# Fitting a helical minibinder to a bacterial SRPBCC family protein

How do you cover a surface that mixes greasy methionine, leucine and proline side chains with polar amides and glycine backbone? This site on a bacterial SRPBCC family protein asks a 65-residue minibinder to bury nonpolar surface without stranding polar groups away from water. All structures and binding outcomes here are predictions, with no measured affinities behind them.

Target sequence: MGPCYQRDRGGRAMSEVKVSETVAAPAAKVWDVLGDFGGVMKWGGPMMQSCTLEGEGVGAVRRIGLAGALEIAERCEAYDAAKRSLSYTIIGKSPIPIRDYHSTLTVTETGASECRVDWNGRFEPEGVGEEQAQNMVRGIYTGGVAGVRKLLGV

Starting binder: SLDLSVILDVYFAVGTFQAYEDEASYEYLKKVYEKVKANQSKLPPEAQEFIDILEKLLKEYEASQ

The two are predicted to dock like this:
Amino acid sequence: MGPCYQRDRGGRAMSEVKVSETVAAPAAKVWDVLGDFGGVMKWGGPMMQSCTLEGEGVGAVRRIGLAGALEIAERCEAYDAAKRSLSYTIIGKSPIPIRDYHSTLTVTETGASECRVDWNGRFEPEGVGEEQAQNMVRGIYTGGVAGVRKLLGV
Amino acid sequence: SLDLSVILDVYFAVGTFQAYEDEASYEYLKKVYEKVKANQSKLPPEAQEFIDILEKLLKEYEASQ
Repeated sequence: MGPCYQRDRGGRAMSEVKVSETVAAPAAKVWDVLGDFGGVMKWGGPMMQSCTLEGEGVGAVRRIGLAGALEIAERCEAYDAAKRSLSYTIIGKSPIPIRDYHSTLTVTETGASECRVDWNGRFEPEGVGEEQAQNMVRGIYTGGVAGVRKLLGV
Repeated sequence: SLDLSVILDVYFAVGTFQAYEDEASYEYLKKVYEKVKANQSKLPPEAQEFIDILEKLLKEYEASQ
């Protein structure tokens, strides 16, 4: 957690995870994958078992089946194809020990065949320690970028 | 239902292994697998799914070495 993210509501600090990774692929190709809100099965790895999408764009809801008989629903809160950025939150009952989860991912072109994925989550740990919750979220983001690399052959 | 600590341990180990696929992440994945397996009789049936995934990942890495 970086020092600039110790804000809280009601006297508790919000936790944050930031992942920033270079991908040896054009930004457009990476965005074709990550910018498809209902397409998480393409990159989500072995713990993701299903995904359905209701709606399109801002307000769309993806419902993800996860290993361990867990289910999570996420709503798209912002979508900007020109900036290659989207944001989402968990809605309904969270199957994992976090609440008030908000995530933004952005794909930034850094060269003709190179880009940077910035994936930032903010949340409140619930019923577990901050580091344990942060490690889980970090694993999701780093595993997700690795999944994009595998899908694209890079 | 699965204990939250188990869920977090497994998800972190799998995510880290997916990201790095190196000796350190493999050894941590194996450590978590051995812990879950050793406690299997105390866990609900859903834990078998974790065991199956962990075994597959470990076997794939070991075969690639």

Each variant makes one replacement in the binder and is compared with the parent sequence, meaning the best design so far.

## The far end of helix 1, and helix 2

Replacing A with L at position 19 leaves predicted binding about the same. Both side chains rest against target T142 from the end of helix 1, so the extra carbons find no new partner. The parent keeps alanine.

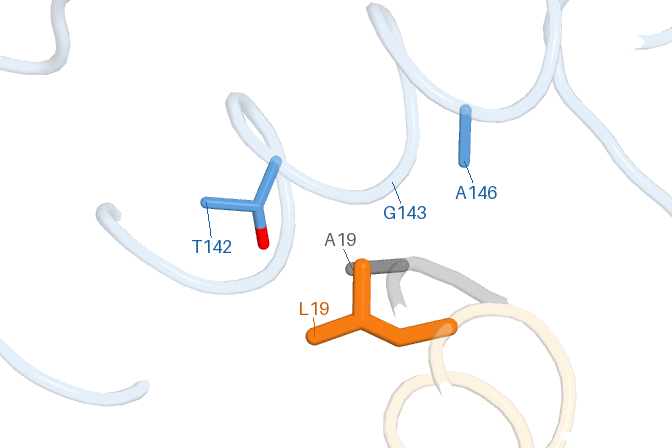
A to L at position 19 beside target T142, G143 and A146, with the old side chain gray, the new one orange and target residues blue. Here and below, any dashes link polar atoms that lie close in one sampled model; the description keeps to bonds found in a majority of the models.

Q to K at position 40 also makes no appreciable difference to predicted binding. Neither residue holds a lasting contact with the target from this spot in helix 2, which probably explains the indifference to charge. Glutamine stays.

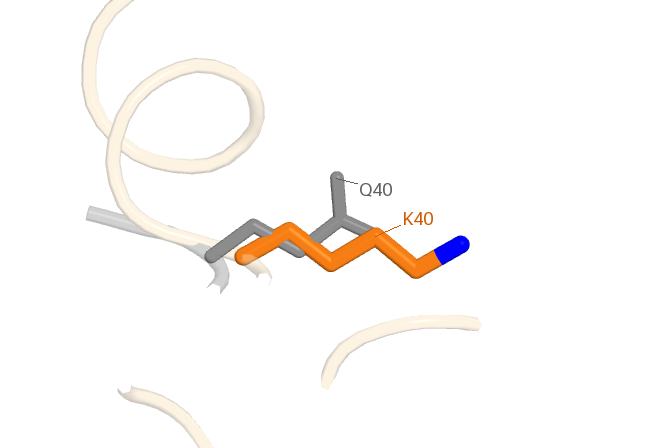
Q to K at position 40, with no target residue near enough to draw.

Q to K at position 18 is predicted to impair binding. The helix 1 glutamine lies against target G143. Lysine keeps that contact, adds target G45, and hydrogen-bonds to the target backbone at W43, G44 and G143. Those gains do not explain the result, though the cost of stripping water from a charged amine may outweigh them. Lysine is dropped.

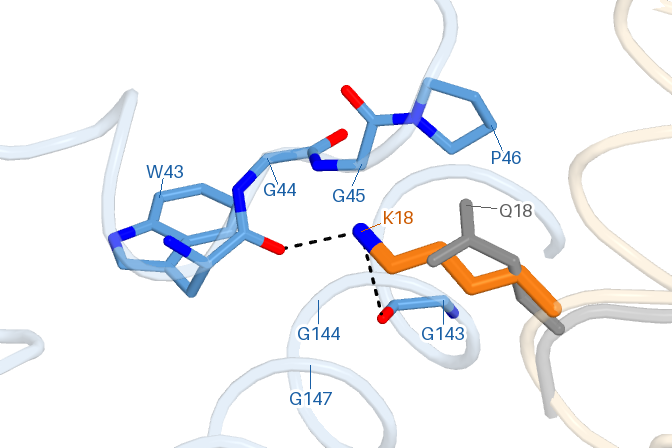
Q to K at position 18, with target W43, G44, G45, P46 and G143.

## Helix 3 and the target backbone

E to F at position 49 is predicted to impair binding severely. Glutamate hydrogen-bonds to the backbone of target G68, whereas phenylalanine only leans on target G68 and A69. The ring may cover a polar backbone group while leaving it without a partner, and the parent retains glutamate.

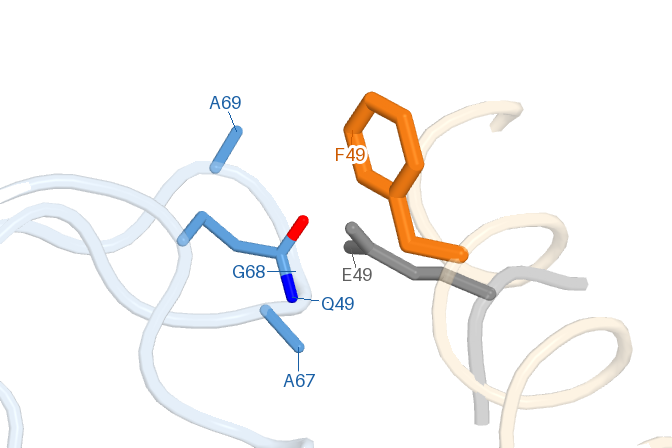
E to F at position 49, with target Q49, A67, G68 and A69.

## Helix 1 against the target helix

With D to W at position 9, predicted binding is essentially unchanged. Aspartate only grazes target Q132, and tryptophan settles on nothing, so its large ring appears to go unused. Aspartate remains.

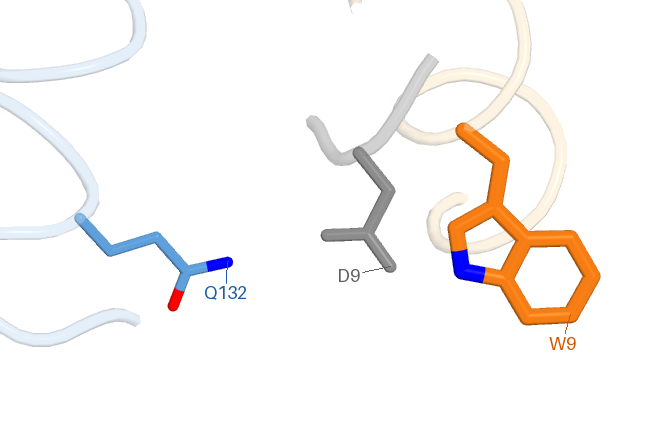
D to W at position 9, near target Q132.

L to F at position 8 has little effect on predicted binding. Leucine sits among target P97, V128, Q132 and M136, while phenylalanine contacts target N135 and M136. Farther along, binder A19 loses target T142. The ring seems to be accommodated without any net benefit, so the parent is unchanged.

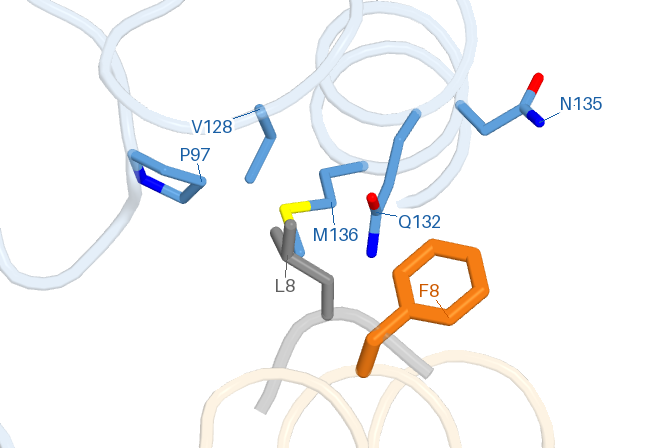
L to F at position 8, with target P97, V128, Q132, N135 and M136.

F to A at position 12 is predicted to improve binding greatly. Phenylalanine touches target N135, but the much smaller alanine reaches both N135 and M136. Elsewhere, binder S5 and D9 gain hydrogen bonds to target Q132, and binder Y11 picks up target L66. A plausible reading is that the ring props the helices apart, and a methyl group lets them seat together. This variant becomes the parent sequence.

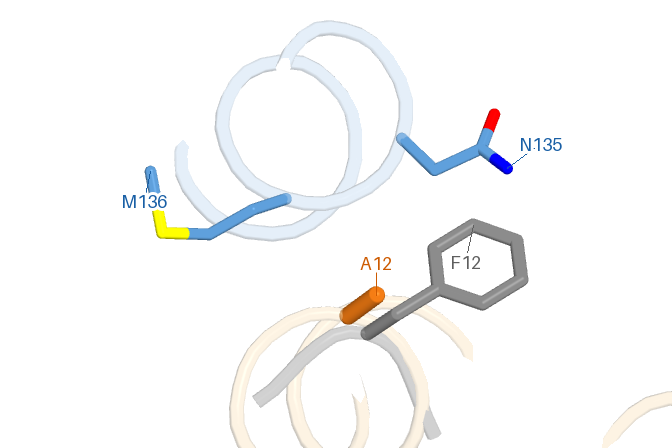
F to A at position 12, with target N135 and M136.

## Around target M47

I to M at position 53 is predicted to impair binding. Either helix 3 residue contacts target P46 and M47, and binder V10 even gains a contact with M47, so the contacts offer no clear cause. Flexible methionine may cost more to hold still than branched isoleucine, which is retained.

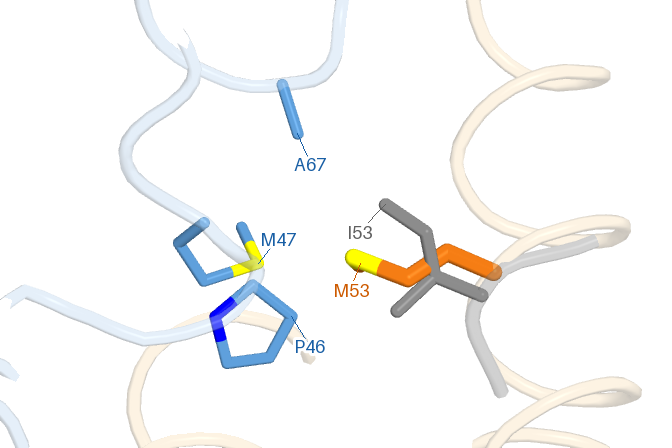
I to M at position 53, with target P46, M47 and A67.

Predicted binding holds roughly level after F to L at position 50. Leucine keeps the ring's contacts with target A67 and G68 but loses target M47. Meanwhile binder V10 reaches that methionine and binder Y11 reaches target I140, perhaps in compensation. The parent keeps phenylalanine.

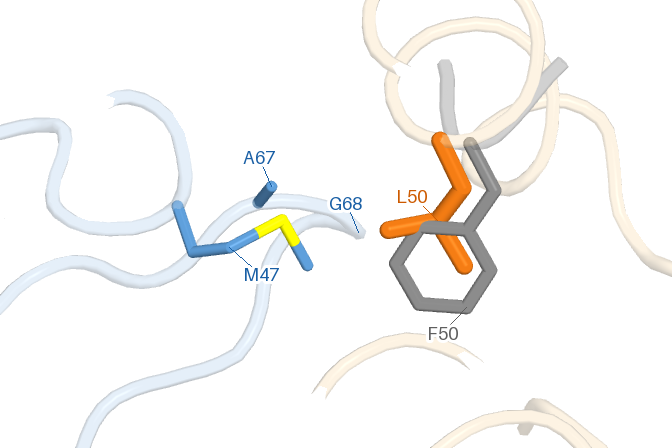
F to L at position 50, with target M47, A67 and G68.

Y to N at position 11 is predicted to impair binding. In the parent, this helix 1 tyrosine contacts target M47, L66 and M136 and hydrogen-bonds to the backbone of target A67. Asparagine retains only M136, although binder V10 gains target M47. The amide is probably too short and polar for these greasy surroundings, and it is not carried forward.

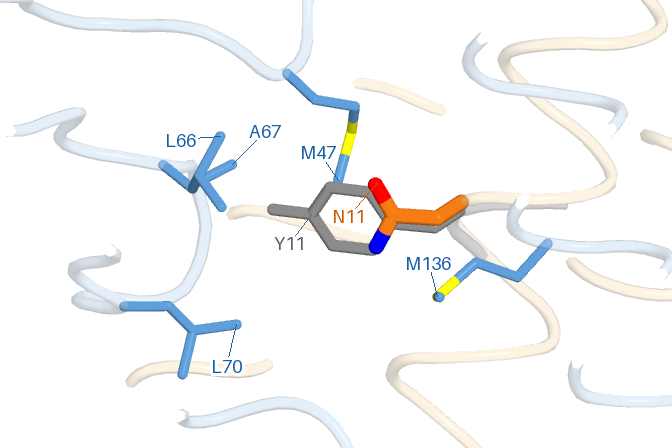
Y to N at position 11, with target M47, L66, A67, L70 and M136.

Y to F at position 11 is predicted to improve binding. Removing the hydroxyl gives up the hydrogen bond to target A67, but the ring keeps target M47, L66 and M136 and adds I140. Binder V10 again meets target M47.

Together with the asparagine result, this suggests that the nonpolar ring is the valuable part. A buried hydroxyl must surrender its bonds to water, and a bond to the target may not repay that cost. F11 joins A12 in the parent sequence.

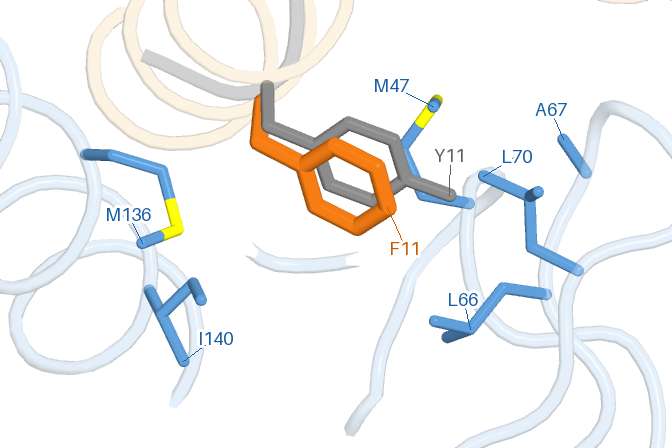
Y to F at position 11, with target M47, L66, A67, L70, M136 and I140.

## The N-terminus and the contact face of helix 1

L to M at position 4 is about neutral for predicted binding. Both residues lie against target P97, which seems to accept either nonpolar chain. At the other end of the helix, binder Q18 trades its contact with target P46 for hydrogen bonds to the target backbone at W43 and G143. Leucine stays.

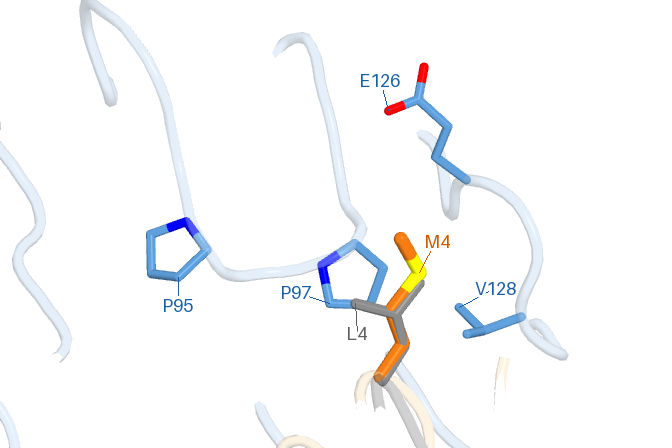
L to M at position 4, with target P95, P97, E126 and V128.

L to H at position 8 is predicted to impair binding sharply. Histidine keeps leucine's contacts with target P97 and M136 but loses V128 and Q132. The hydrogen bonds from binder S5 and D9 to target Q132 also disappear. Since phenylalanine is tolerated here in an earlier parent, size alone is an unlikely cause. More probably, a polar ring suits this largely nonpolar spot poorly and disturbs the neighboring glutamine. The replacement is discarded.

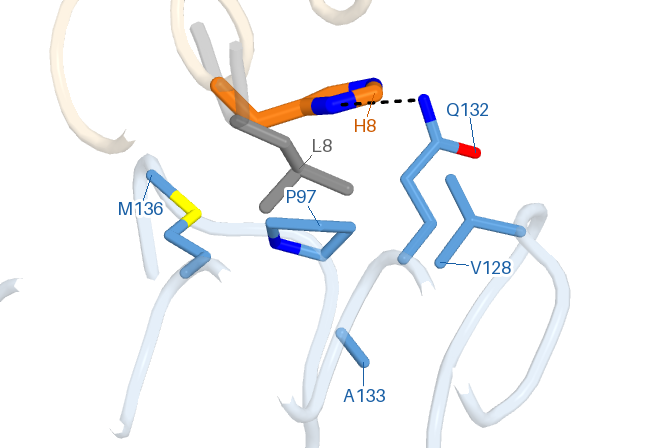
L to H at position 8, with target P97, V128, Q132 and M136.

L to H at position 2 leaves predicted binding much as it is. Leucine, in the binder's N-terminal loop, touches target L70, while histidine has no persistent partner. That peripheral contact apparently contributes little, and the parent stays as it is.

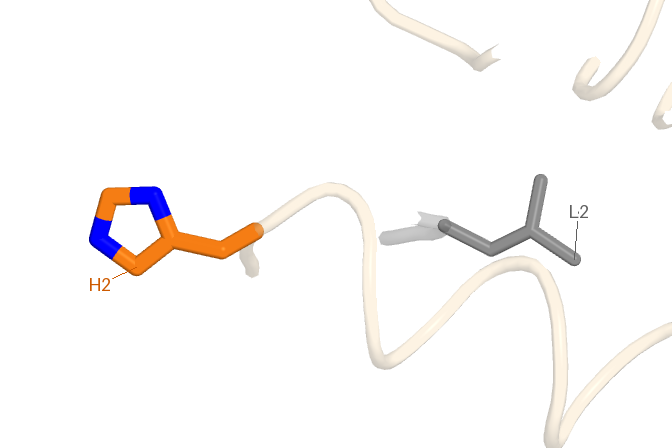
L to H at position 2, with the old binder overlaid on the new pose and no target residue close enough to draw.

G to T at position 15 is predicted to impair binding. Glycine just brushes target G139, T142 and G143. Threonine presses on G139, while binder F11 loses target I140 and binder L2 gains target G68. Glycines allow helices to approach closely, so a branched side chain here may act as a wedge that shifts the binder's F11 ring. Glycine is kept.

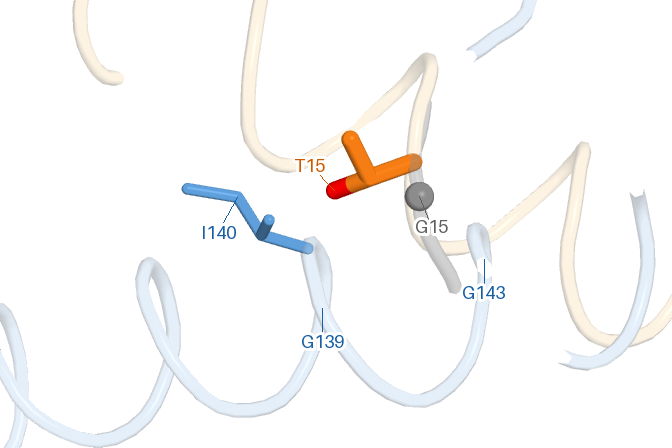
G to T at position 15, with target G139, I140 and G143.

L to A at position 8 is predicted to improve binding. Alanine keeps target Q132 and M136 while giving up P97 and V128. Binder L2 gains target G68 and binder I7 gains target I96, although binder F11 and A12 both lose target M136.

With contacts moving both ways, the reason is uncertain. Leucine and phenylalanine may fit adequately, while alanine lets the helix settle better without bringing in histidine's polarity. A8 is carried into the parent sequence.

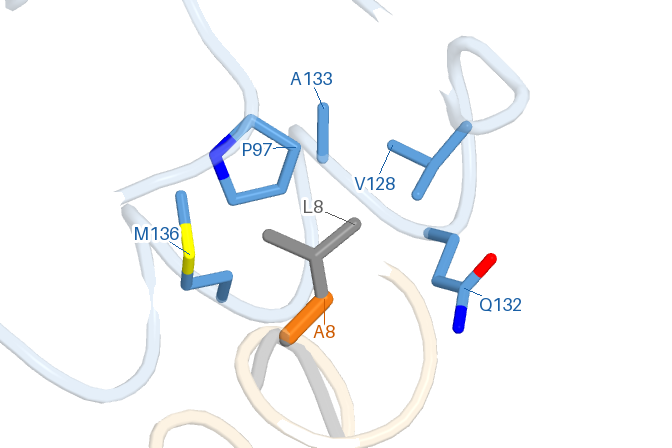
L to A at position 8, with target P97, V128, Q132 and M136.

Q to M at position 18 produces no clear change in predicted binding. Glutamine in this parent touches target P46, and methionine extends that to target G45 and G143. The wider contact brings no evident benefit, so glutamine remains. Given the lysine result in the starting binder, this position may tolerate neutral chains more readily than a positive charge.

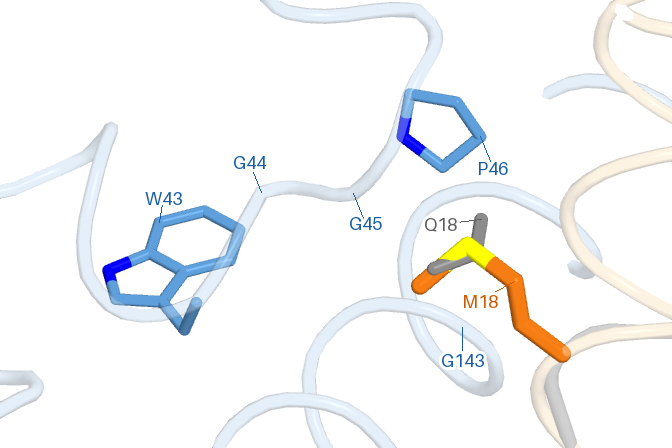
Q to M at position 18, with target W43, G44, G45, P46 and G143.

## The interface as a whole

The best design combines F to A at position 12, Y to F at position 11 and L to A at position 8. Together they are predicted to improve binding greatly over the start, and the interface is modelled with confidence.

Final binder: SLDLSVIADVFAAVGTFQAYEDEASYEYLKKVYEKVKANQSKLPPEAQEFIDILEKLLKEYEASQ

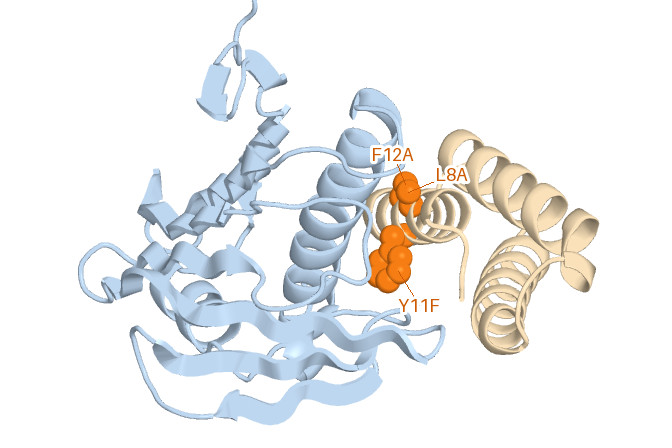
The final complex, with the target pale blue, the binder pale orange and the side chains that differ from the start as orange spheres.

The predictions favor a helix 1 face with one prominent nonpolar ring surrounded by small residues. Binder F11 reaches target M47, L66 and I140, while alanines at positions 8 and 12 and glycine at 15 appear to leave room for the target helix. Binder V10, V14, F50 and I53 supply nonpolar cover around target M47. Leucine is tolerated at position 50, and isoleucine is preferred to methionine at 53.

The favored polar contacts flank this core. Binder S5 and D9 hydrogen-bond to target Q132, though no variant isolates the value of those bonds. Binder E49 bonds to target Q49 and the backbone of target G68.

The predictions argue against bulk at binder positions 12 and 15, histidine at 8, a short polar residue at 11, lysine at 18, and a nonpolar ring in place of glutamate at 49. Positions 2, 4, 19 and 40 are indifferent to the replacements tried. On this surface, the computed results favor a close fit of the whole helix over extra contacts from larger side chains.